The target is dihydroorotate dehydrogenase from Eubacteriales, or possibly one domain of it, and the binder is a helical minibinder of 93 residues.

Target sequence: MGIMIVGGDNIKMINCHLCSKGFCVIKHISGRKNNHKCVDIPQNAELVIVLIDFVNHKLCEHIKKESKKLGIKTIYSKRAWSSIENLLLTI

Starting binder: MSELREKLLLAFKPKVMKKLHRIMNRFYRLVRRLKSKNQKAYRKQRHYPFRLAIKFVASKSAEEVLKLLKKIKKAIKDLYKFIKKLLEEEKNQ

Here is the predicted structure of the unmutated complex.
Amino acid sequence: MGIMIVGGDNIKMINCHLCSKGFCVIKHISGRKNNHKCVDIPQNAELVIVLIDFVNHKLCEHIKKESKKLGIKTIYSKRAWSSIENLLLTI
Amino acid sequence: MSELREKLLLAFKPKVMKKLHRIMNRFYRLVRRLKSKNQKAYRKQRHYPFRLAIKFVASKSAEEVLKLLKKIKKAIKDLYKFIKKLLEEEKNQ
């Protein structure tokens, strides 16, 4: 089950949590650079997680548009694992 | 259920998830050459197996794990049937 993460500089803790549960982080982008038009969502991603505290509005809107176009589910979460886990359980 | 059986089931869950990841990658390889409309249809249909996988990861009792595993096996079979339908539709165009 492939996951893309958008935002954050260091996602080692998030990656460890997902990996320990058998998910695979197939792509991560930090979201600090203004190259949002170059951001490509892997078509084998089952989920995109956007870390809202680490992305600007333009990148958020680009991801929202591209994921809707591709039919890929996206969640918008704070970085804390408890926030990510709670949103995963509501999908 | 014995404490040992529960520990074995909990260790079993990550292995199941790794197998699911491999299966889903194989399905993507079957779908990747289809027209974008059909690829999008596939991605919508795979939401259900993905939701079941999340519930499976979150499950804490052996009974719930086995129940969800049965549902996941059926959902994967249904998704494969859907992929075969998409492949046949493109072959007949």
């Amino acid at each position: 089950m492939g996951i893309m993460i958008v935002g954050g500089d260091n996602i080692k803790m998030i990656n460890c949590h997902l990996c320990s549960k058998g998910f695979c982080v197939i792509k991560h982008i930090s979201g600090r650079k203004n190259n949002h038009k170059c951001v490509d969502i892997p078509q084998n991603a089952e989920l995109v997680i956007v870390l809202i505290d680490f992305v600007n509005h333009k990148l958020c809107e680009h991801i929202k548009k591209e994921s809707k176009k591709l039919g890929i589910k996206t969640i918008y979460s704070k970085r804390a694992w408890s926030s990510i886990e709670n949103l995963l359980l509501t999908i | 259920m014995s404490e040992l059986r529960e520990k074995l089931l909990l260790a079993f869950k990550p292995k199941v998830m790794k197998k699911l990841h491999r299966i889903m990658n194989r399905f993507y390889r079957l779908v990747r050459r289809l027209k974008s409309k059909n690829q999008k249809a596939y991605r919508k249909q795979r939401h259900y197996p993905f939701r079941l996988a999340i519930k499976f990861v979150a499950s804490k009792s052996a009974e719930e794990v086995l129940k969800l595993l049965k549902k996941i096996k059926k959902a994967i079979k249904d998704l494969y049937k859907f992929i075969k339908k998409l492949l046949e539709e493109e072959k007949n165009q």

The site takes in target M1, the stretch around K21 and F23, the Q43 to E46 loop with L47, the region around L70 to I72, and the chain's end near I91. The binder meets it with its first two helices. Nothing here was assayed; every structure and every effect on binding is a model's prediction.

Each variant is built on the running best, initially the starting binder, and mutations always refer to binder residues.

Could R43Y weaken the interaction with the target? Prediction: yes, it likely weakens it greatly. Binder R43 lies against target L70 and I72 and hydrogen-bonds to the L70 backbone. With tyrosine, no reliable complex emerges, suggesting that a rigid ring cannot stand in for arginine's flexible, charged arm.

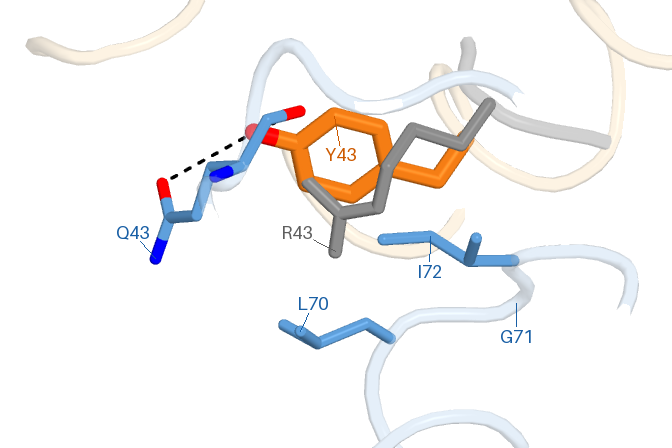
R43Y beside target Q43, L70, G71 and I72, with the old side chain gray, the new one orange and the target's residues blue. Each close-up shows one of several predicted models, with close polar atoms joined by dashes; the discussion ignores those that don't recur across predictions.

Does V65T sacrifice binding strength? Prediction: no, strength improves, and this variant becomes the running best. Position 65, in the binder's third helix, makes no lasting target contact as either valine or threonine. Binder M17 gains contact with target M1, but the contacts do not explain how this distant change helps.

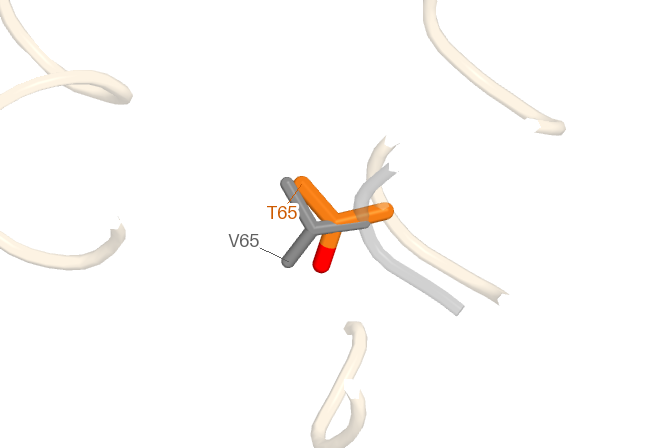
V65T, with no target residue close enough to draw.

Does the P14I+Q39M variant bind the target less well than the running best? Prediction: yes, less well. In the binder's first helix, P14 grazes target S20, K21 and G22, whereas isoleucine brushes only S20. Binder position 39 skims target Q43 either way. Elsewhere, binder R46 gains a salt bridge to target E46, while binder H21 stops packing on target M1 and binder K40 leaves target G71. Neither mutation can be blamed alone.

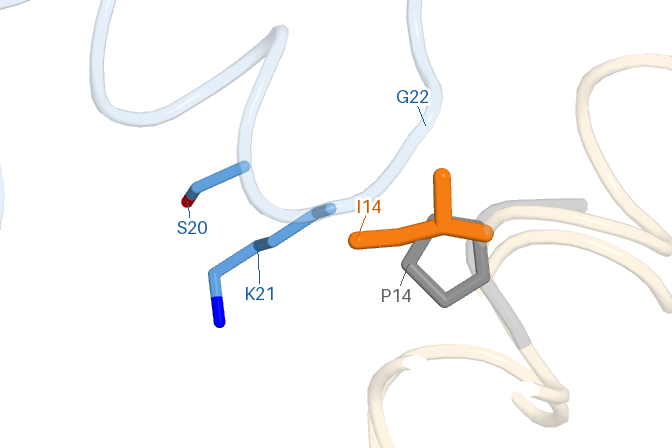
P14I beside target S20, K21 and G22.

Which label fits Y28E: beneficial, detrimental or neutral? Prediction: strongly detrimental. Y28, in the binder's first helix, rests against target Q43 and N44, and with glutamate the binder has no dependable placement. Losing the broad ring probably removes useful packing, and a negative charge near target E46 may add repulsion.

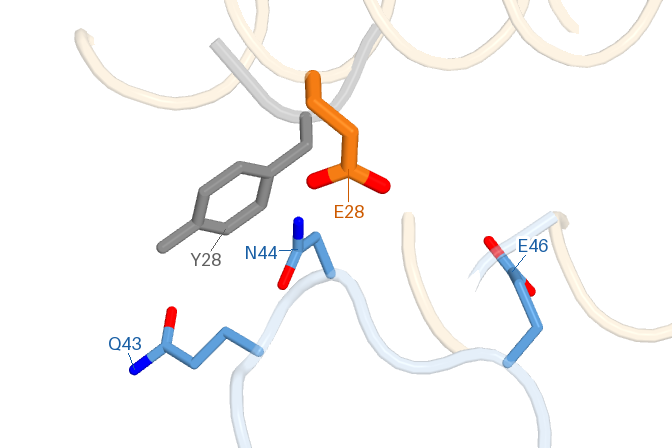
Y28E beside target Q43, N44 and E46.

Does F50K+R51A make the binder stick better to the target? Prediction: no, it makes binding much worse. In the binder's second helix, F50 nestles among target M1, F23, E46, L47 and I91, while R51 leans on target I91. The variant yields no convincing complex. Burying lysine in a mostly hydrophobic patch is a plausible cause, though the shortening at position 51 may contribute.

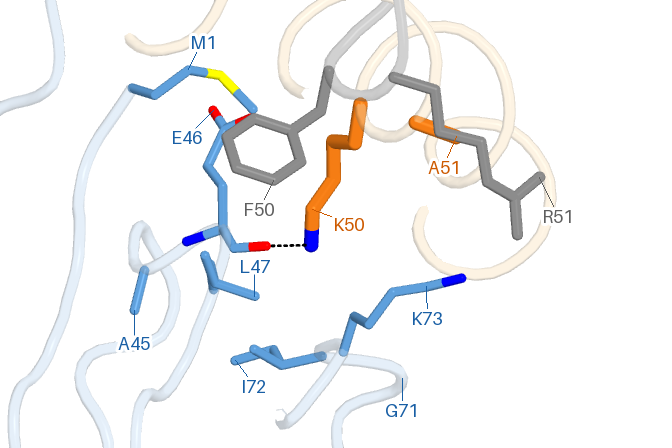
F50K+R51A beside target M1, A45, E46, L47, G71, I72 and K73.

What verdict would you give R43F for binding the target? Prediction: unfavourable; binding falls sharply. In the running best, binder R43 hydrogen-bonds to target Q43 as well as the L70 backbone. Phenylalanine's side chain can make neither bond, and the binder's position becomes uncertain. An aromatic ring seems unsuitable here, with or without a hydroxyl.

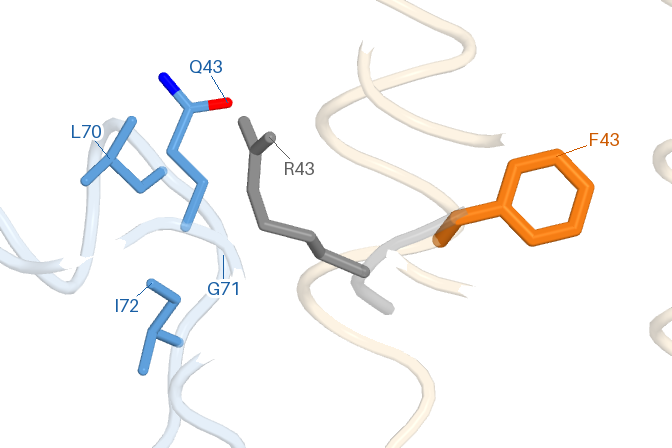
R43F, laid onto the earlier design's pose, beside target Q43, L70, G71 and I72.

Could R43I+F50V weaken the interaction? Prediction: yes, it likely weakens it. Binder I43 touches target Q43 and G71 but lacks arginine's hydrogen bonds. Binder V50 keeps target M1 and E46 while falling short of F23, L47 and I91, and packing around target M1 rearranges. Both smaller side chains plausibly cost something, though the contacts leave unclear why this pair suffers less than the aromatic replacements at 43.

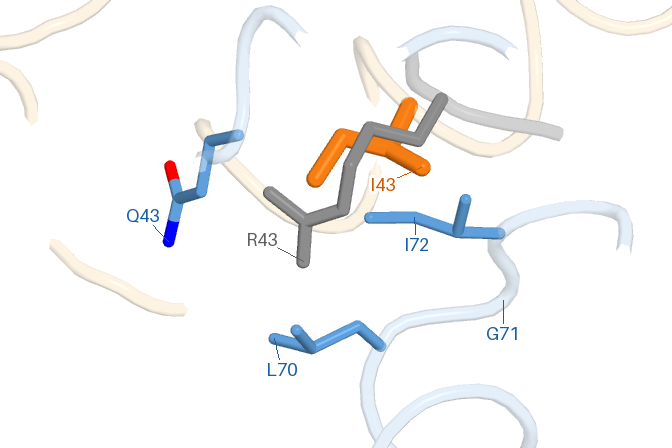
R43I beside target Q43, L70, G71 and I72.

Does R43E+I54V sacrifice binding strength? Prediction: yes, a great deal of it. Glutamate reverses the charge at binder position 43 and cannot donate arginine's hydrogen bonds. Valine trims binder I54, which sits against the hydrophobic target residues F23, L88, L89 and I91. No trustworthy complex results, and the two effects cannot be separated.

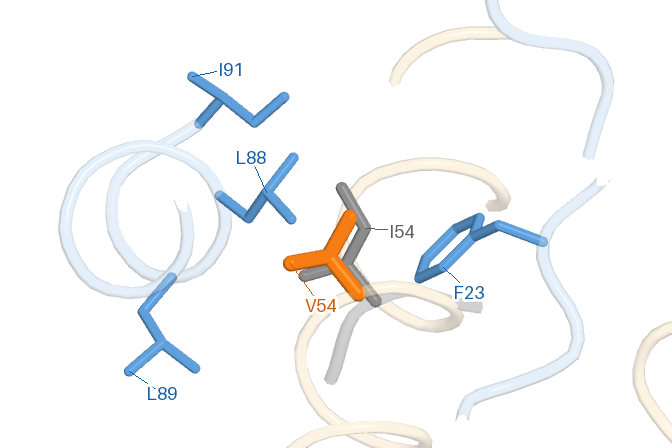
I54V beside target F23, L88, L89 and I91.

Does the M17E variant bind less well than the running best? Prediction: yes, far less well. M17, in the binder's first helix, covers target M1, G22 and F23. With glutamate, the binder finds no well-defined seat, probably because a carboxylate gives up water there without gaining a charged partner.

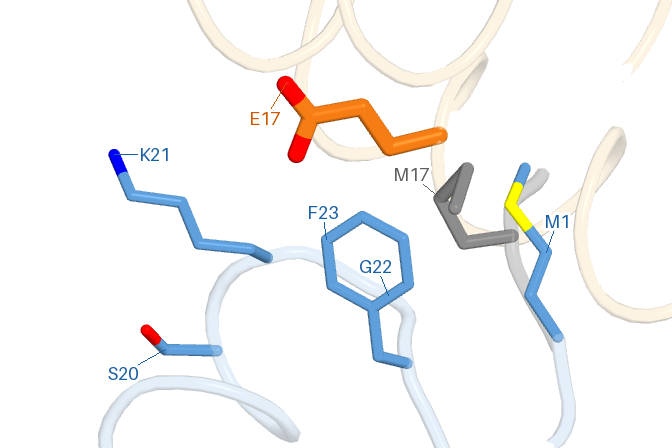
M17E beside target M1, S20, K21, G22 and F23.

Is R29D beneficial, detrimental or neutral? Prediction: strongly detrimental. Neither residue at binder position 29 touches the target consistently. Binder K40 loses its packing on target K69 and G71, although binder R46 pairs with target E46 and binder H47 reaches target I72. Aspartate favours helices less than arginine does, so the effect may run through the binder's fold; direct contacts do not account for it.

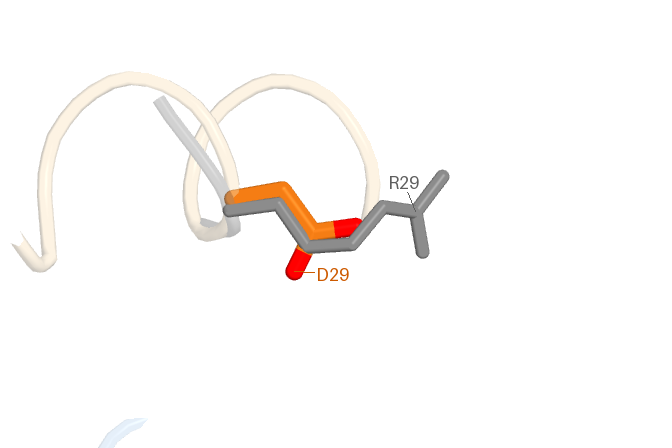
R29D, with no target residue near enough to draw.

In your view, does R43S make the binder stick better? Prediction: no, it makes binding much worse. Binder S43 still hydrogen-bonds to the target L70 backbone and touches G71, but loses the bond to target Q43 and the packing on L70 and I72. Binder K40 also slips from target K69 and G71, and binder F50 from target F23. That backbone bond alone appears insufficient without arginine's reach and charge.

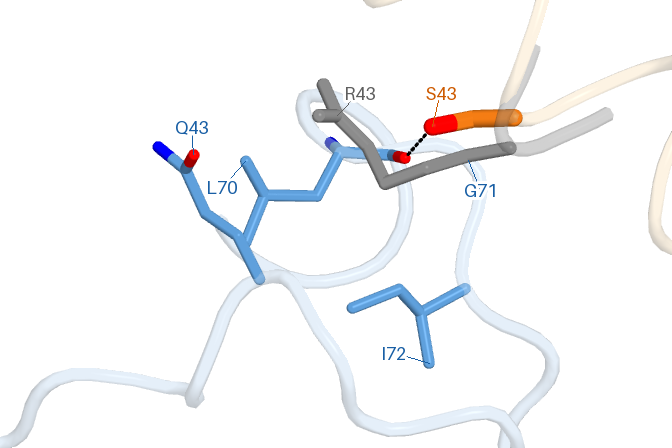
R43S beside target Q43, L70, G71 and I72.

What is your verdict on P14L? Prediction: favourable; binding goes up, and the mutation joins V65T in the running best. Where proline only grazed the target, leucine packs against target K21, presumably along its hydrocarbon stem. The salt bridge from binder R46 to target E46 appears, while binder H21 loses its packing on target M1. Removing proline is probably not the whole explanation, since the earlier isoleucine variant removed it too, albeit alongside Q39M.

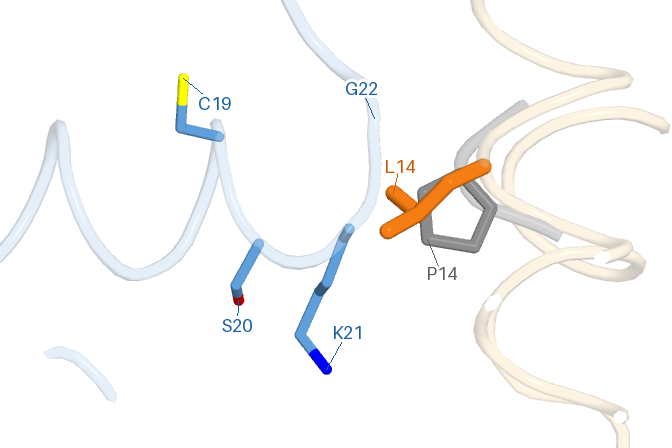
P14L beside target C19, S20, K21 and G22.

Could R46T weaken the interaction with the target? Prediction: unlikely; it should stay similar, so the running best is unchanged. Binder R46 hydrogen-bonds to the backbone of target Q43 and A45 and forms the salt bridge with E46, whereas threonine merely brushes E46. Binder R43 gains contacts with target G71 and the Q43 backbone, and binder M24 with target E46, which may compensate. A well-connected residue can still be replaceable.

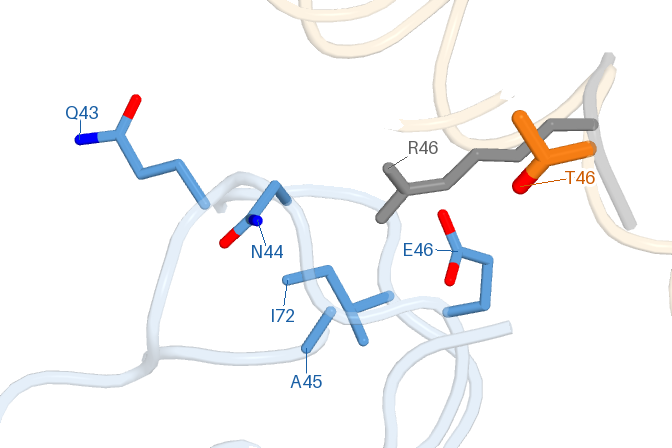
R46T beside target Q43, N44, A45, E46 and I72.

Does L10I sacrifice binding strength? Prediction: no, strength is roughly preserved, and the mutation is not kept. Binder L10 just reaches target S20, and isoleucine makes no persistent contact, so little seems at stake on this rim. The salt bridge from binder R46 to target E46 disappears, again at no evident cost.

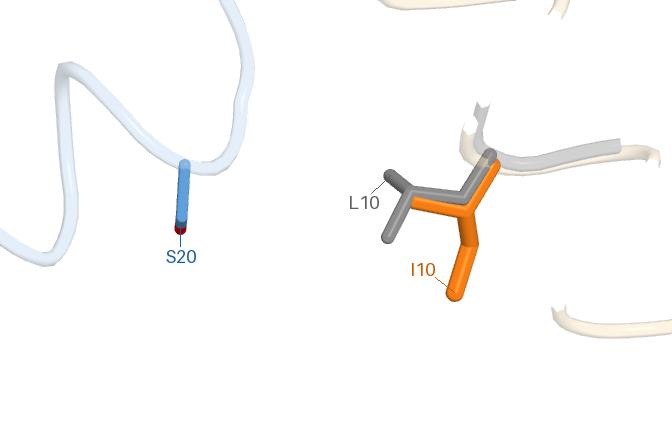
L10I beside target S20.

Does the L14T variant bind less well than the running best? Prediction: yes, less well. Threonine gives up leucine's packing on target K21 and only skims S20; the salt bridge at binder R46 also goes. Like isoleucine, threonine branches close to the backbone, which suggests that leucine's more distant branch reaches target K21 better.

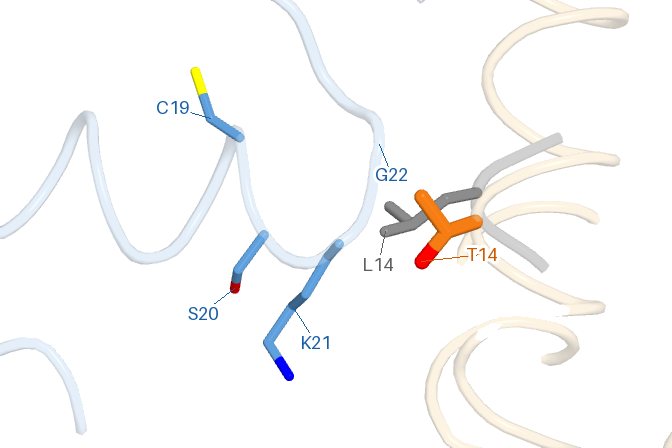
L14T beside target C19, S20, K21 and G22.

Would you label M17T beneficial, detrimental or neutral? Prediction: detrimental. Binder T17 keeps target G22 and adds a hydrogen bond to the target K21 backbone, but loses methionine's contacts with target M1 and F23. Binder H21 takes up packing on target M1 as binder L20 lets go. As with glutamate, polarity seems a poor exchange for hydrophobic coverage, though the predicted penalty is milder.

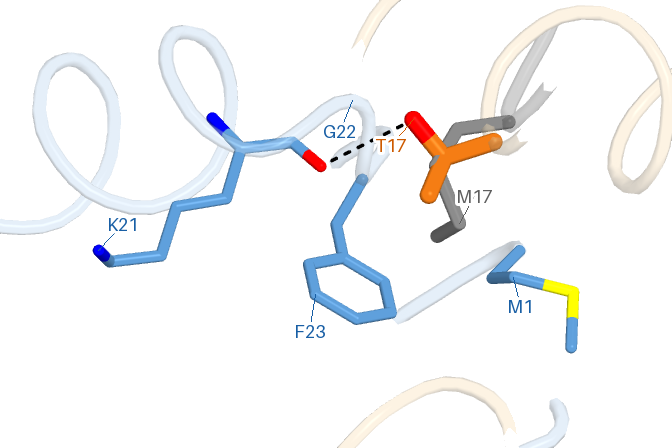
M17T beside target M1, K21, G22 and F23.

Does H21N+V57T make the binder stick better to the target? Prediction: yes, it improves binding, and both mutations enter the running best. Binder H21 hydrogen-bonds to the target M1 backbone and touches target C24. Asparagine gives up C24 but bonds to the backbone of both M1 and G22, a job its amide suits. Binder T57 packs on target K21 and F23 just as the similarly shaped valine did. Binder R51 gains a bond to the target I91 backbone and binder R46 touches target N44, while binder M17 leaves target M1. The added hydrogen bonding may help, but neither mutation is tested alone.

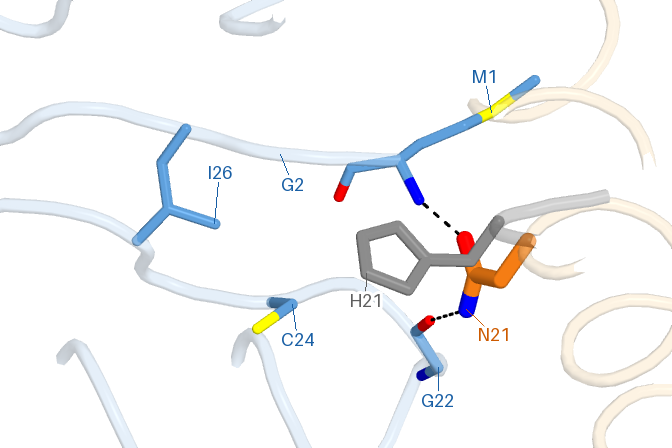
H21N beside target M1, G2, G22, C24 and I26.

What verdict would you give Y28W+P49G? Prediction: unfavourable; binding drops steeply. Tryptophan enlarges the ring that lies on target Q43 and N44, and glycine replaces a proline in the binder's second helix that lightly touches target M1. No credible arrangement of the two proteins remains. Crowding at 28, extra flexibility at 49, or both could be responsible.

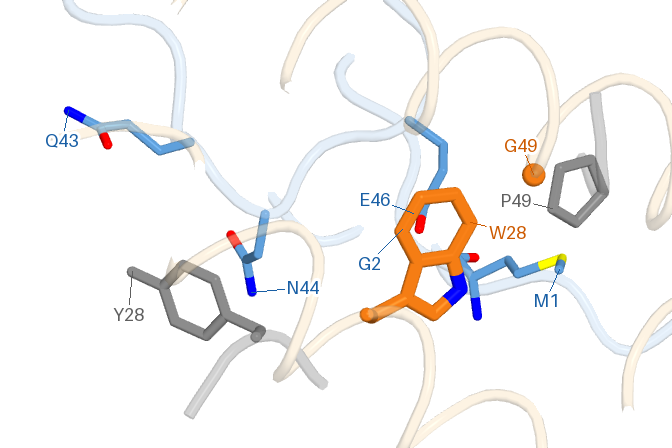
Y28W+P49G, laid onto the earlier design's pose, beside target M1, G2, Q43, N44 and E46.

Could K44T+R46N weaken the interaction? Prediction: yes, it likely weakens it. Binder K44 packs on target G71, which threonine hardly reaches. Binder N46 loses arginine's bonds to the backbone of target Q43 and A45 and only grazes E46. Nearby, binder K40 loses a bond to the target K69 backbone, binder R43 its packing on target L70, and binder H47 its contact with target K73. The earlier tolerance of R46T casts some suspicion on K44T, but asparagine is a different replacement in a different background, so the blame stays unassigned.

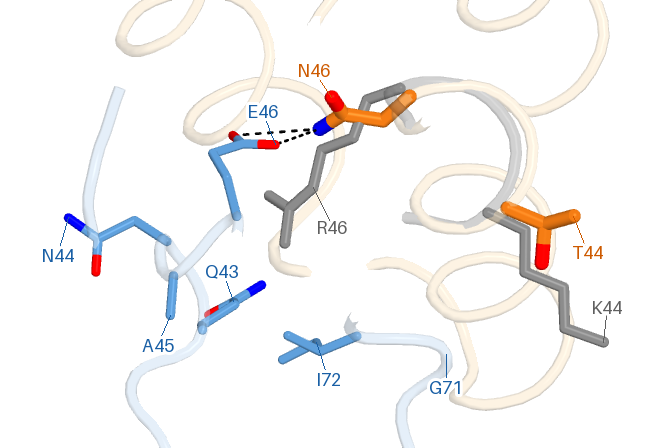
K44T+R46N beside target Q43, N44, A45, E46, G71 and I72.

The overall best carries P14L+H21N+V57T+V65T. It is predicted to bind far better than the starting design, with a confidently modelled interface.

Final binder: MSELREKLLLAFKLKVMKKLNRIMNRFYRLVRRLKSKNQKAYRKQRHYPFRLAIKFTASKSAEETLKLLKKIKKAIKDLYKFIKKLLEEEKNQ

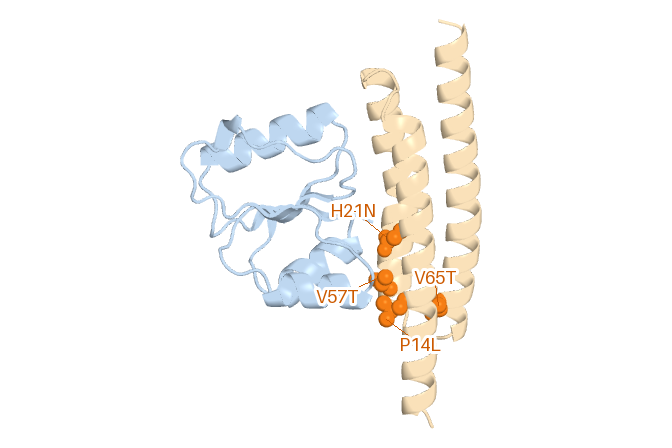
The whole final complex, with the target pale blue, the binder pale orange and the side chains that differ from the start as orange spheres.

For this target, the predictions favour a hydrophobic centre bordered by hydrogen bonds to exposed backbone. Binder F50 and I54 cover the patch around target F23, L47, L88, L89 and I91, and appear best left large and nonpolar, although both were changed only in pairs. The models also favour binder M17 over target G22 and F23, L14 against target K21, and Y28 on target Q43 and N44. Arginine at binder position 43, spanning target Q43 and L70, is preferred to every replacement tried. Binder N21, bonding to the target backbone, is favoured together with T57, and T65 helps without touching the target.

The predictions argue against aromatic or short side chains at binder position 43, acidic ones at 17, 28 and 29, and threonine at 14 or 17. Binder positions 10 and 46 each tolerate a substitution, and the salt bridge to target E46 appears in both better and worse variants, so it is a poor guide to predicted binding.